Side-chain preferences of a minibinder against a PadR family transcriptional regulator

The target, a PadR family regulator from Alphaproteobacteria, has the sequence: MDTKTLCLGVLTHGDASGYEIKKAFEDGPFGHIQEIGFGSIYPALAQLLKDNLVTVTQYTQEGRPDKKVYSLTATGRLFLLDALDEPTEPDKVRSDFLFRMMFAHLLSPSALEAMIDERMAVLTEAIAGLEQRANSGFAPASETFIDGYALAIYRAMADYIEENRYQLVSASLLPQRAVAE

The starting design, a 92-residue minibinder, has the sequence: SSSLTPEERQAELEKLFEEFLEFAGQQLGEALQFIAENGKGGETEKDKEEAEKKFEEFAKTLEAAKGDEDDLQNFFENFFLALQEIKNKVEQ

Predicted complex (target, then binder):
């Protein structure tokens, strides 16, 4: 999904600044979907403004810089709906953890254990946060679906790692020399 | 988060500012090129000078943010939109 469409999606949930849109993909309900950086979000907002898919409103703040807030236009909503009607693209999985696990035989057992422990801690924290949110109140059906989907994935990852980490660490006890041959 | 010392928090803000400043410089460069390609005579030079002034104003905002990340971000968005206004004026 391109960055312009992602920005329009966030704005269906309410007006937001460019930084608030970025934070929605870092810390908010969109955090399970895709990460957005500075270099993509602000050019996308410029193009959305130029195409009248969004508007911007200035809010004066005493003693602080003005805040700029973007709003979805009717044309922007139609653009988003057209984009959502396109065939779903396959998910792209990028995992630094799995890349390192592919080369576990090049790691010391202690380094491998530390990486696995760090990954388990991240998963455990994410699972706890999602479980807390599930117990604490009302959420829209779409957010409940996304959180449940993420929770199912994280639990499966944690369960698999816990059940299989010993086999991976045991294989690393027989390290091969670096390419000396 | 709330466990950061004042020095650690200031260092994080300075790192964020450097990222905004680098991106702001890229946006200025693109705007100057756009103005050069689409501008008219004496108005072209005035529009370039205005864009450069907006960038210089942003470049001095770290102190004005007073350790507030939201204020730093608002300073950047104000620069970005001022730059877009200049580009829109050039285009008509």
């Amino acid at each position: 999904m391109d960055t312009k469409t992602l920005c329009l999606g966030v704005l269906t949930h309410g007006d937001a600044s460019g930084y608030e849109i970025k934070k929605a993909f870092e810390d908010g309900p969109f955090g399970h979907i895709q990460e957005i950086g500075f270099g993509s979000i602000y050019p996308a907002l410029a193009q959305l403004l130029k195409d009248n898919l969004v508007t911007v409103t200035q809010y004066t703040q005493e003693g602080r810089p003005d805040k700029k807030v973007y709003s979805l236009t009717a044309t922007g909503r139609l653009f988003l709906l057209d984009a959502l009607d396109e065939p779903t693209e396959p998910d792209k999985v990028r995992s630094d953890f799995l890349f390192r696990m592919m080369f576990a035989h090049l790691l010391s057992p202690s380094a491998l254990e530390a990486m696995i422990d760090e990954r388990m801690a991240v998963l455990t924290e994410a699972i706890a946060g999602l479980e807390q949110r599930a117990n604490s109140g009302f959420a829209p059906a779409s957010e409940t679906f996304i959180d449940g989907y993420a929770l199912a994935i994280y639990r499966a990852m944690a369960d698999y790692i816990e059940e299989n980490r010993y086999q991976l660490v045991s294989a690393s006890l027989l390290p091969q020399r670096a390419v000396a041959e | 988060s709330s466990s950061l010392t004042p020095e650690e928090r200031q260092a994080e803000l300075e790192k964020l500012f450097e990222e905004f400043l680098e991106f702001a410089g890229q946006q200025l460069g693109e705007a100057l090129q756009f103005i050069a390609e689409n501008g008219k005579g004496g108005e072209t030079e005035k529009d370039k000078e205005e864009a450069e002034k907006k960038f210089e104003e942003f470049a001095k905002t770290l102190e004005a943010a007073k350790g507030d990340e939201d204020d730093l971000q608002n300073f950047f968005e104000n620069f970005f939109l001022a730059l877009q206004e200049i580009k829109n004026k050039v285009e008509q």

The site combines a helical surface, bearing target Tyr19, Phe38, Tyr42, Pro43 and Ala46, with a basic loop and strand running from Arg64 to Lys68. The binder's first helix rests against target Phe38, while its third helix supplies most of the other contacts. All structures and effects described here are computed predictions, with no laboratory measurement behind them. Each step mutates the baseline, meaning the best design so far, and is judged against it.

Step 1. Asp71Ile and Asn78Tyr are made together in the binder's third helix. Asp71 lies against target Arg64 and Pro65, forming a salt bridge with the arginine, while Asn78 hydrogen-bonds to target Lys68 and the backbone of Asp66. The predicted binding call for the pair is a large loss, and both are dropped. The variant has no reliable placement on the target. Removing two polar links to the same region is a plausible cause, although their shares cannot be separated.

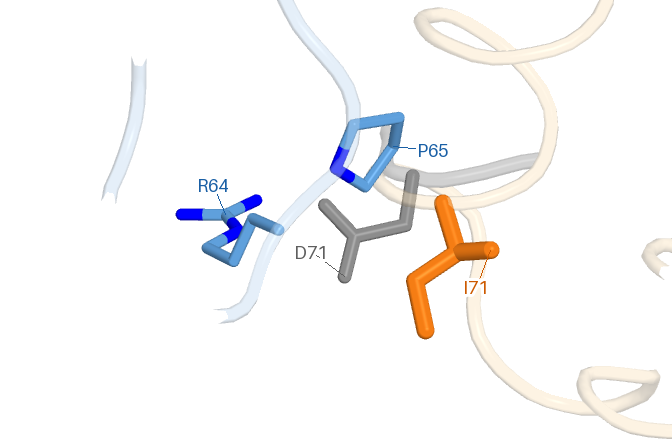
Asp71Ile is overlaid on the baseline pose near target Arg64 and Pro65, with the old side chain gray, the new one orange and target residues blue. Each close-up shows one of several predicted models, with close polar atoms joined by dashes; only those that persist from model to model count as bonds in the text.

Step 2. Glu77Ser shortens a third-helix residue that touches target Ser17 and hydrogen-bonds to Tyr42 and the backbone of Gly18 and Tyr19. Relative to the baseline, the mutation is predicted to make a far poorer binder, and it is set aside. No dependable complex emerges. Serine probably cannot span the distance to the backbone groups that the glutamate carboxylate reaches.

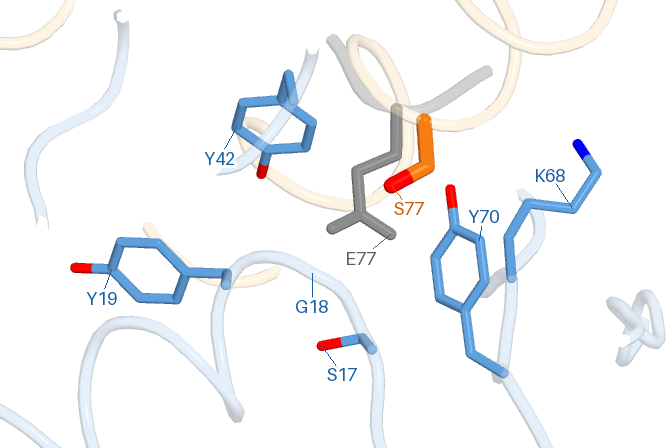
Glu77Ser is overlaid on the baseline pose among target Ser17, Gly18, Tyr19, Tyr42, Lys68 and Tyr70.

Step 3. Gln73Glu alters a third-helix residue that rests on target Tyr19 and hydrogen-bonds to Tyr42. Introducing it decreases the predicted affinity, so glutamine stays. The new contacts are uncertain because the binder cannot be placed with confidence. Since the two side chains are similar in size, the added charge or the loss of the amide's hydrogen-bond donor is the likelier cause.

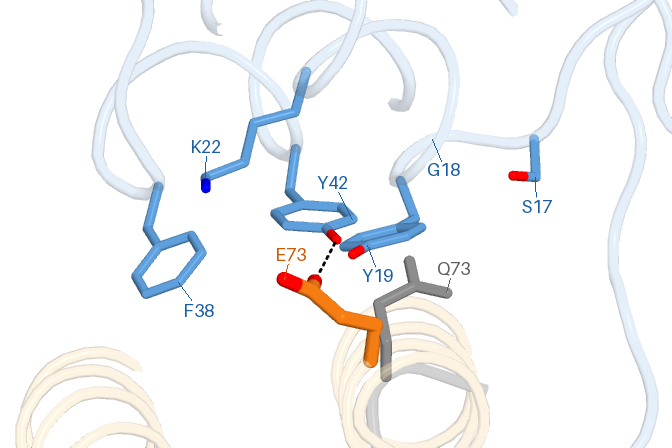
Gln73Glu is shown with nearby target residues, including Tyr19, Lys22, Phe38 and Tyr42.

Step 4. Glu69Trp and Asn74Tyr put two aromatic residues on the third helix. Glu69 touches and hydrogen-bonds to target Tyr19, and Asn74 sits against target Pro65 and Lys67. Once both are made, the modelled interaction is severely undermined, and neither is kept. The variant finds no convincing binding position. The rings may crowd the interface, or the lost hydrogen bond may matter, but neither mutation is tested alone.

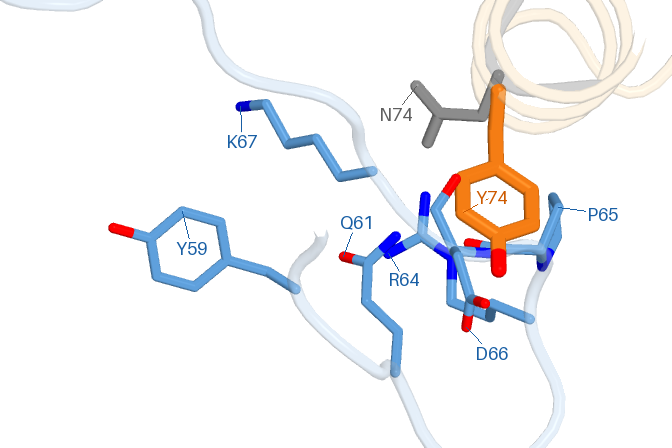
Asn74Tyr is overlaid on the baseline pose beside target Tyr59, Gln61 and Arg64 through Lys67.

Step 5. Phe76Ile replaces a third-helix ring that leans on target Tyr42. When it is introduced into the baseline, predicted binding is weakened, and phenylalanine is retained. Ile76 still meets Tyr42, but the surrounding contacts shift. Binder Glu77 trades target Ser17 for Tyr70 and binder Phe80 gains target Pro43, while binder Phe23 leaves Tyr42 and binder Glu69 loses its hydrogen bond to Tyr19. Isoleucine branches close to the backbone, which may seat the helix less well.

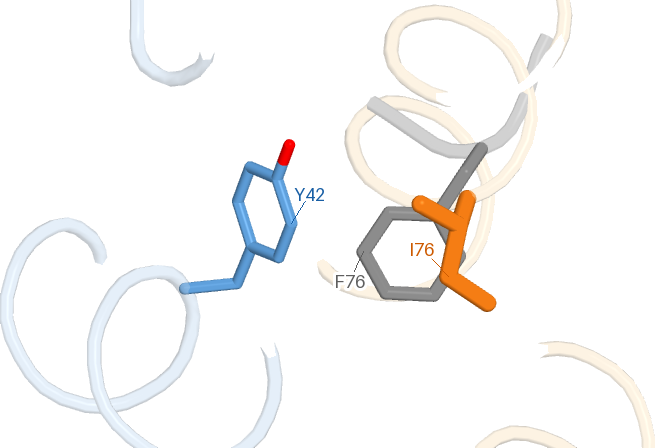
Phe76Ile is shown beside target Tyr42.

Step 6. Glu69Arg and Asn74Phe reverse the binder's charge next to target Tyr19 and replace the amide next to target Pro65 and Lys67. When they are introduced, the complex is predicted to be much weaker, and the baseline stands. No trustworthy contacts can be read. As in step 4, the variant both loses Glu69 and carries a ring at position 74, so either feature could be responsible.

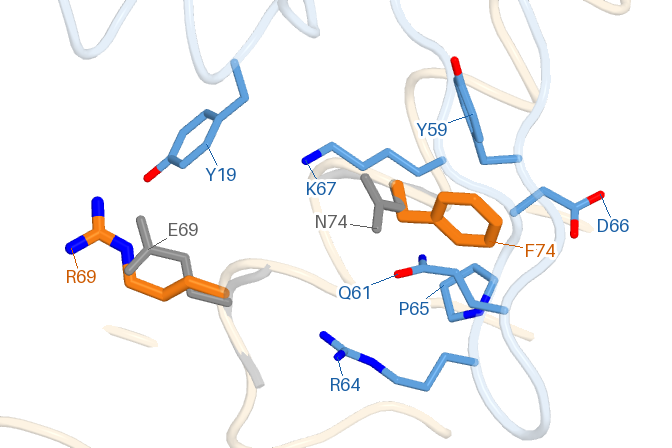
Asn74Phe and Glu69Arg are overlaid on the baseline pose near target Tyr19, Tyr59, Gln61 and Arg64 through Lys67.

Step 7. Asn74Asp and Phe80Ile change the third helix where Asn74 meets target Pro65 and Lys67 and where Phe80 covers target Tyr42 and Ala46. The computed binding call is a large loss, and the pair is discarded. The binder's placement is left unresolved. An acid might be expected to suit the nearby lysine, but any such benefit fails to carry the pair, and the contacts do not reveal which mutation does the harm.

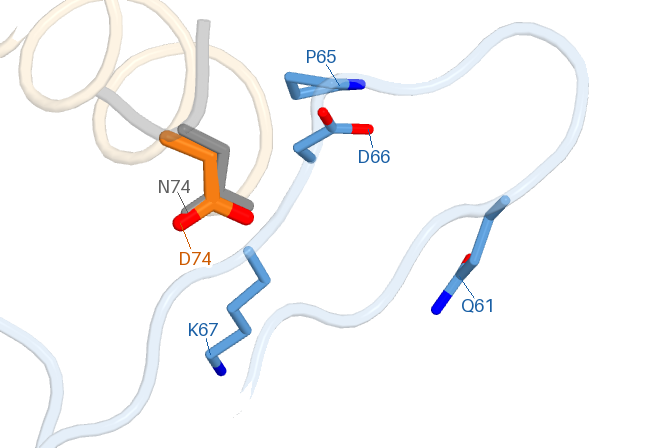
Asn74Asp is shown with target Gln61, Pro65, Asp66 and Lys67.

Step 8. Asp70Pro falls near the start of the third helix, where the aspartate only grazes target Tyr19 and Arg64. Relative to the baseline, it gives a poorer predicted binder and is not adopted. Pro70 makes no consistent contact with the target, and the binder docks differently. Proline removes a negative charge and constrains the backbone, either of which might alter how this end of the helix approaches the site.

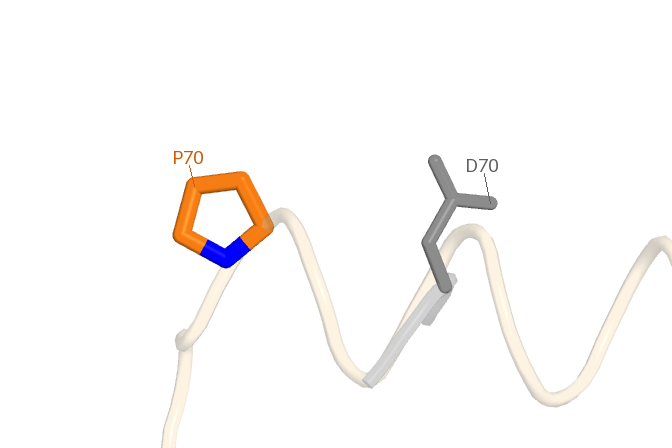
Asp70Pro is shown with the old binder overlaid on the new pose, with no target residue near enough to draw.

Step 9. Phe20Trp enlarges a first-helix ring that contacts target Phe38, and Asp70Tyr replaces the acid at the edge of target Tyr19 and Arg64. Introducing them sharply decreases the expected affinity, so both are abandoned. The prediction settles on no reliable arrangement. Excess bulk at either position, or the loss of charge near the basic loop, could account for this.

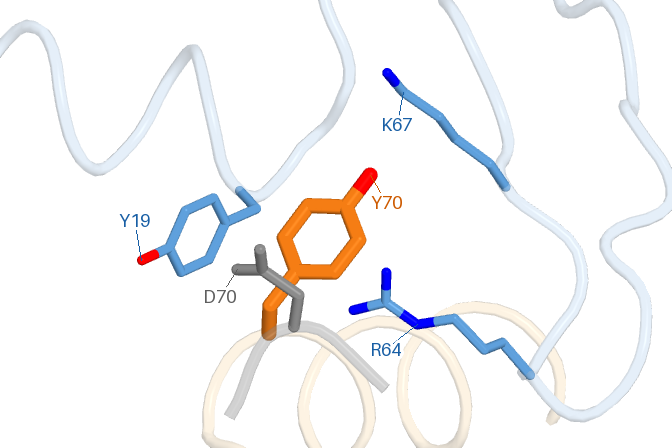
Asp70Tyr is shown with target Tyr19, Arg64 and Lys67.

Step 10. Leu81Ala trims a third-helix side chain that nestles against target Val56 and Lys68. Once it is made, the predicted interaction is badly undermined, and leucine stays. The variant cannot be docked with confidence. Leucine probably provides hydrophobic packing against the valine and the hydrocarbon part of the lysine, which alanine's methyl group is too short to reproduce.

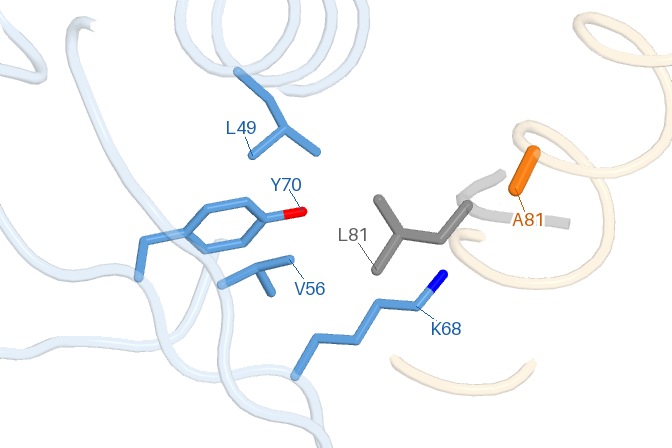
Leu81Ala is shown among target Leu49, Val56, Lys68 and Tyr70.

Step 11. Asp70Glu adds one methylene to the binder acid that brushes target Tyr19 and Arg64. When it is introduced, predicted binding is improved, and the variant becomes the baseline. Glu70 lies against Tyr19 and forms salt bridges with target Arg64 and Lys67, suggesting that the extra reach brings its charge to the basic residues. Elsewhere, binder Glu77 gains a hydrogen bond to target Tyr70, and binder Phe23 leaves target Tyr42 and Pro43. Binder Glu69 exchanges its hydrogen bond to Tyr19 for a salt bridge with target Lys23, while nearing the like charge of target Glu26.

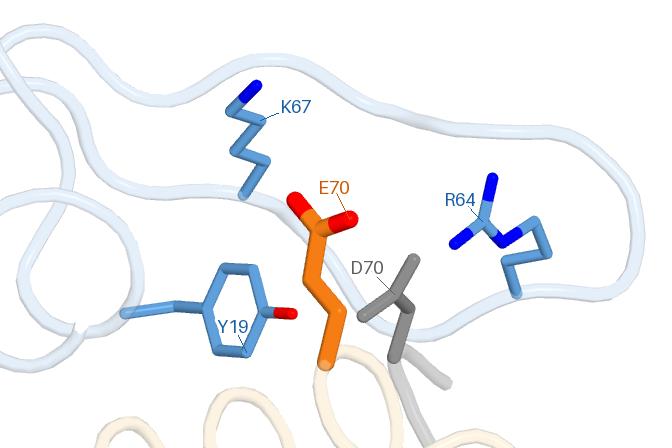
Asp70Glu is shown with target Tyr19, Arg64 and Lys67.

Step 12. Phe76Leu puts an aliphatic side chain in place of the binder ring beside target Tyr42. When it is introduced, the modelled complex is about as tight as before, and the baseline keeps phenylalanine. Leu76 touches target Phe38 and Tyr42, and the hydrogen bond between binder Gln73 and Tyr42 now involves the backbone. Together with step 5, this suggests that shape matters more than aromaticity here, although the two steps use different baselines.

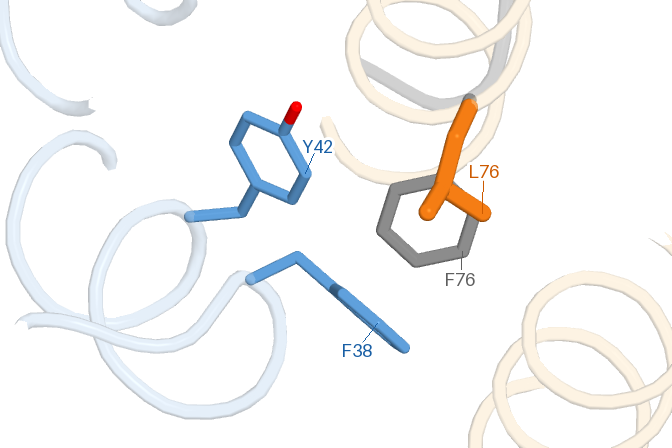
Phe76Leu is shown with target Phe38 and Tyr42.

Step 13. Phe20Ile removes the first-helix ring that rests on target Phe38. The predicted binding call is a gain, and Ile20 joins Glu70 in the baseline. Isoleucine touches the same target residue, so the contacts do not explain the improvement. A smaller hydrophobic side chain may simply fit more comfortably.

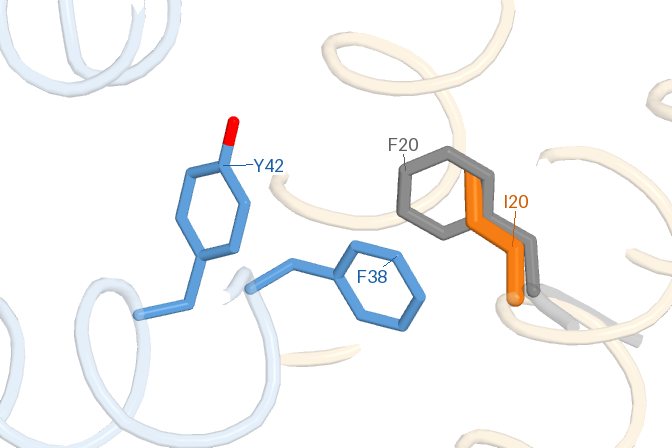
Phe20Ile is shown with target Phe38 and Tyr42.

Step 14. Phe75Ala and Phe80Ile replace two third-helix rings. In this baseline, Phe75 contacts target Pro65, and Phe80 covers target Tyr42, Pro43 and Ala46. Relative to the baseline, the pair makes a better predicted binder, and both are carried forward. Ala75 still meets Pro65, and Ile80 keeps Tyr42 and Pro43. Binder Thr61, Gln73 and Gln84 gain contacts with target Pro65, Lys22 and Ala46, respectively. Binder Phe23 leaves target Gly39, binder Asn74 leaves Pro65, and binder Glu70 loses its salt bridge to target Arg64. Smaller side chains may let the binder settle differently, though neither mutation can be credited alone. Phe80Ile also appears in step 7, so the loss there may reflect Asn74Asp or the different surrounding sequence.

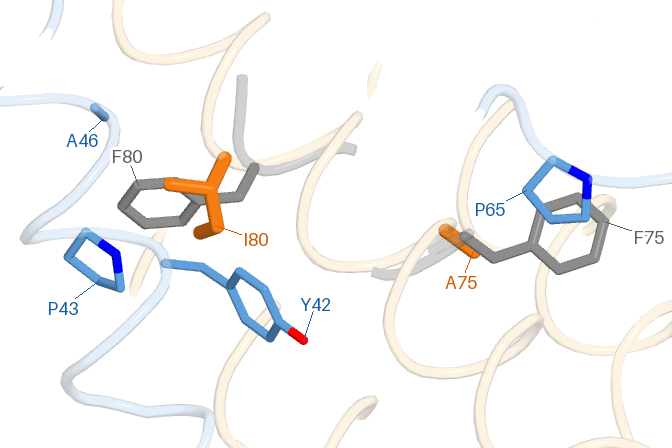
Phe80Ile and Phe75Ala are shown with target Tyr42, Pro43, Ala46 and Pro65.

Step 15. Asn88Ile changes a residue late in the third helix that lies against target Lys50. Introducing it leaves the predicted affinity essentially unchanged, and asparagine is retained. Ile88 makes the same contact, which suggests that this peripheral position has little preference between the two side chains.

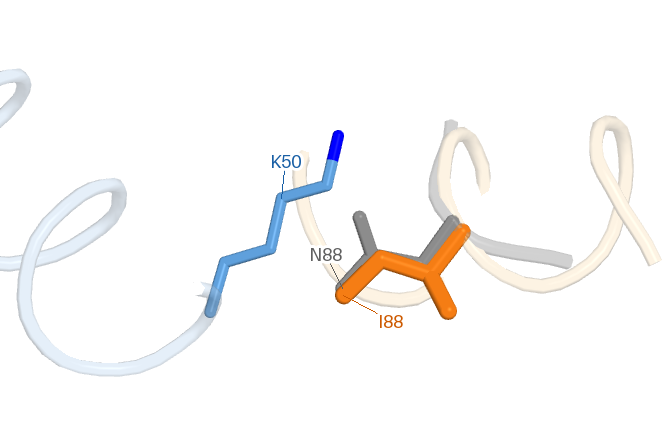
Asn88Ile is shown beside target Lys50.

The best design of the series carries Phe20Ile, Asp70Glu, Phe75Ala and Phe80Ile. It is predicted to bind far better than the start, and its interface is modelled with confidence. Its sequence is: SSSLTPEERQAELEKLFEEILEFAGQQLGEALQFIAENGKGGETEKDKEEAEKKFEEFAKTLEAAKGDEEDLQNAFENFILALQEIKNKVEQ

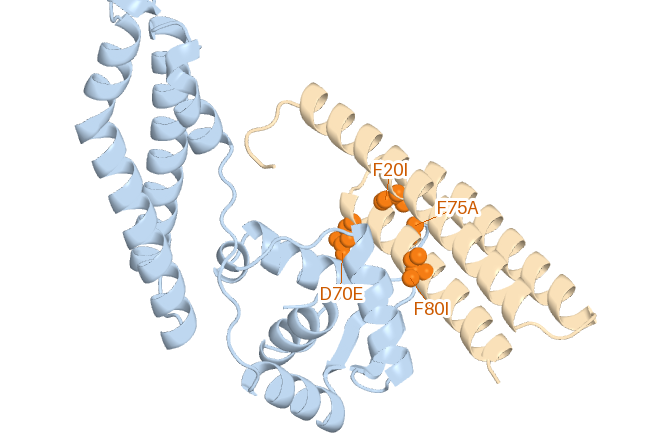
The final complex is shown with the target pale blue, the binder pale orange and the side chains that differ from the start as orange spheres.

Against this target, the predictions favor a binder whose third helix carries most of the interface, using polar side chains of sufficient reach. Glutamate is preferred at binder position 70, beside target Tyr19 and the basic loop, although its salt bridges do not persist in the final model. Glutamate is also favored at 77, near target Tyr42 and Tyr70, and neutral glutamine at 73. Binder Asp71 and Asn78, which link to target Arg64, Asp66 and Lys68, appear worth keeping, though they are tested only together.

The hydrophobic preferences depend on position. The predictions favor isoleucine at binder position 20 against target Phe38, phenylalanine or leucine at 76 against target Tyr42, leucine at 81 against target Lys68, and alanine at 75 combined with isoleucine at 80. Position 88 accepts asparagine or isoleucine. They disfavor serine at 77, alanine at 81, glutamate at 73, isoleucine at 76 and proline at 70. On the weaker evidence of paired mutations, they also argue against replacing binder Glu69 and Asn74 or adding aromatic bulk along the target's basic loop.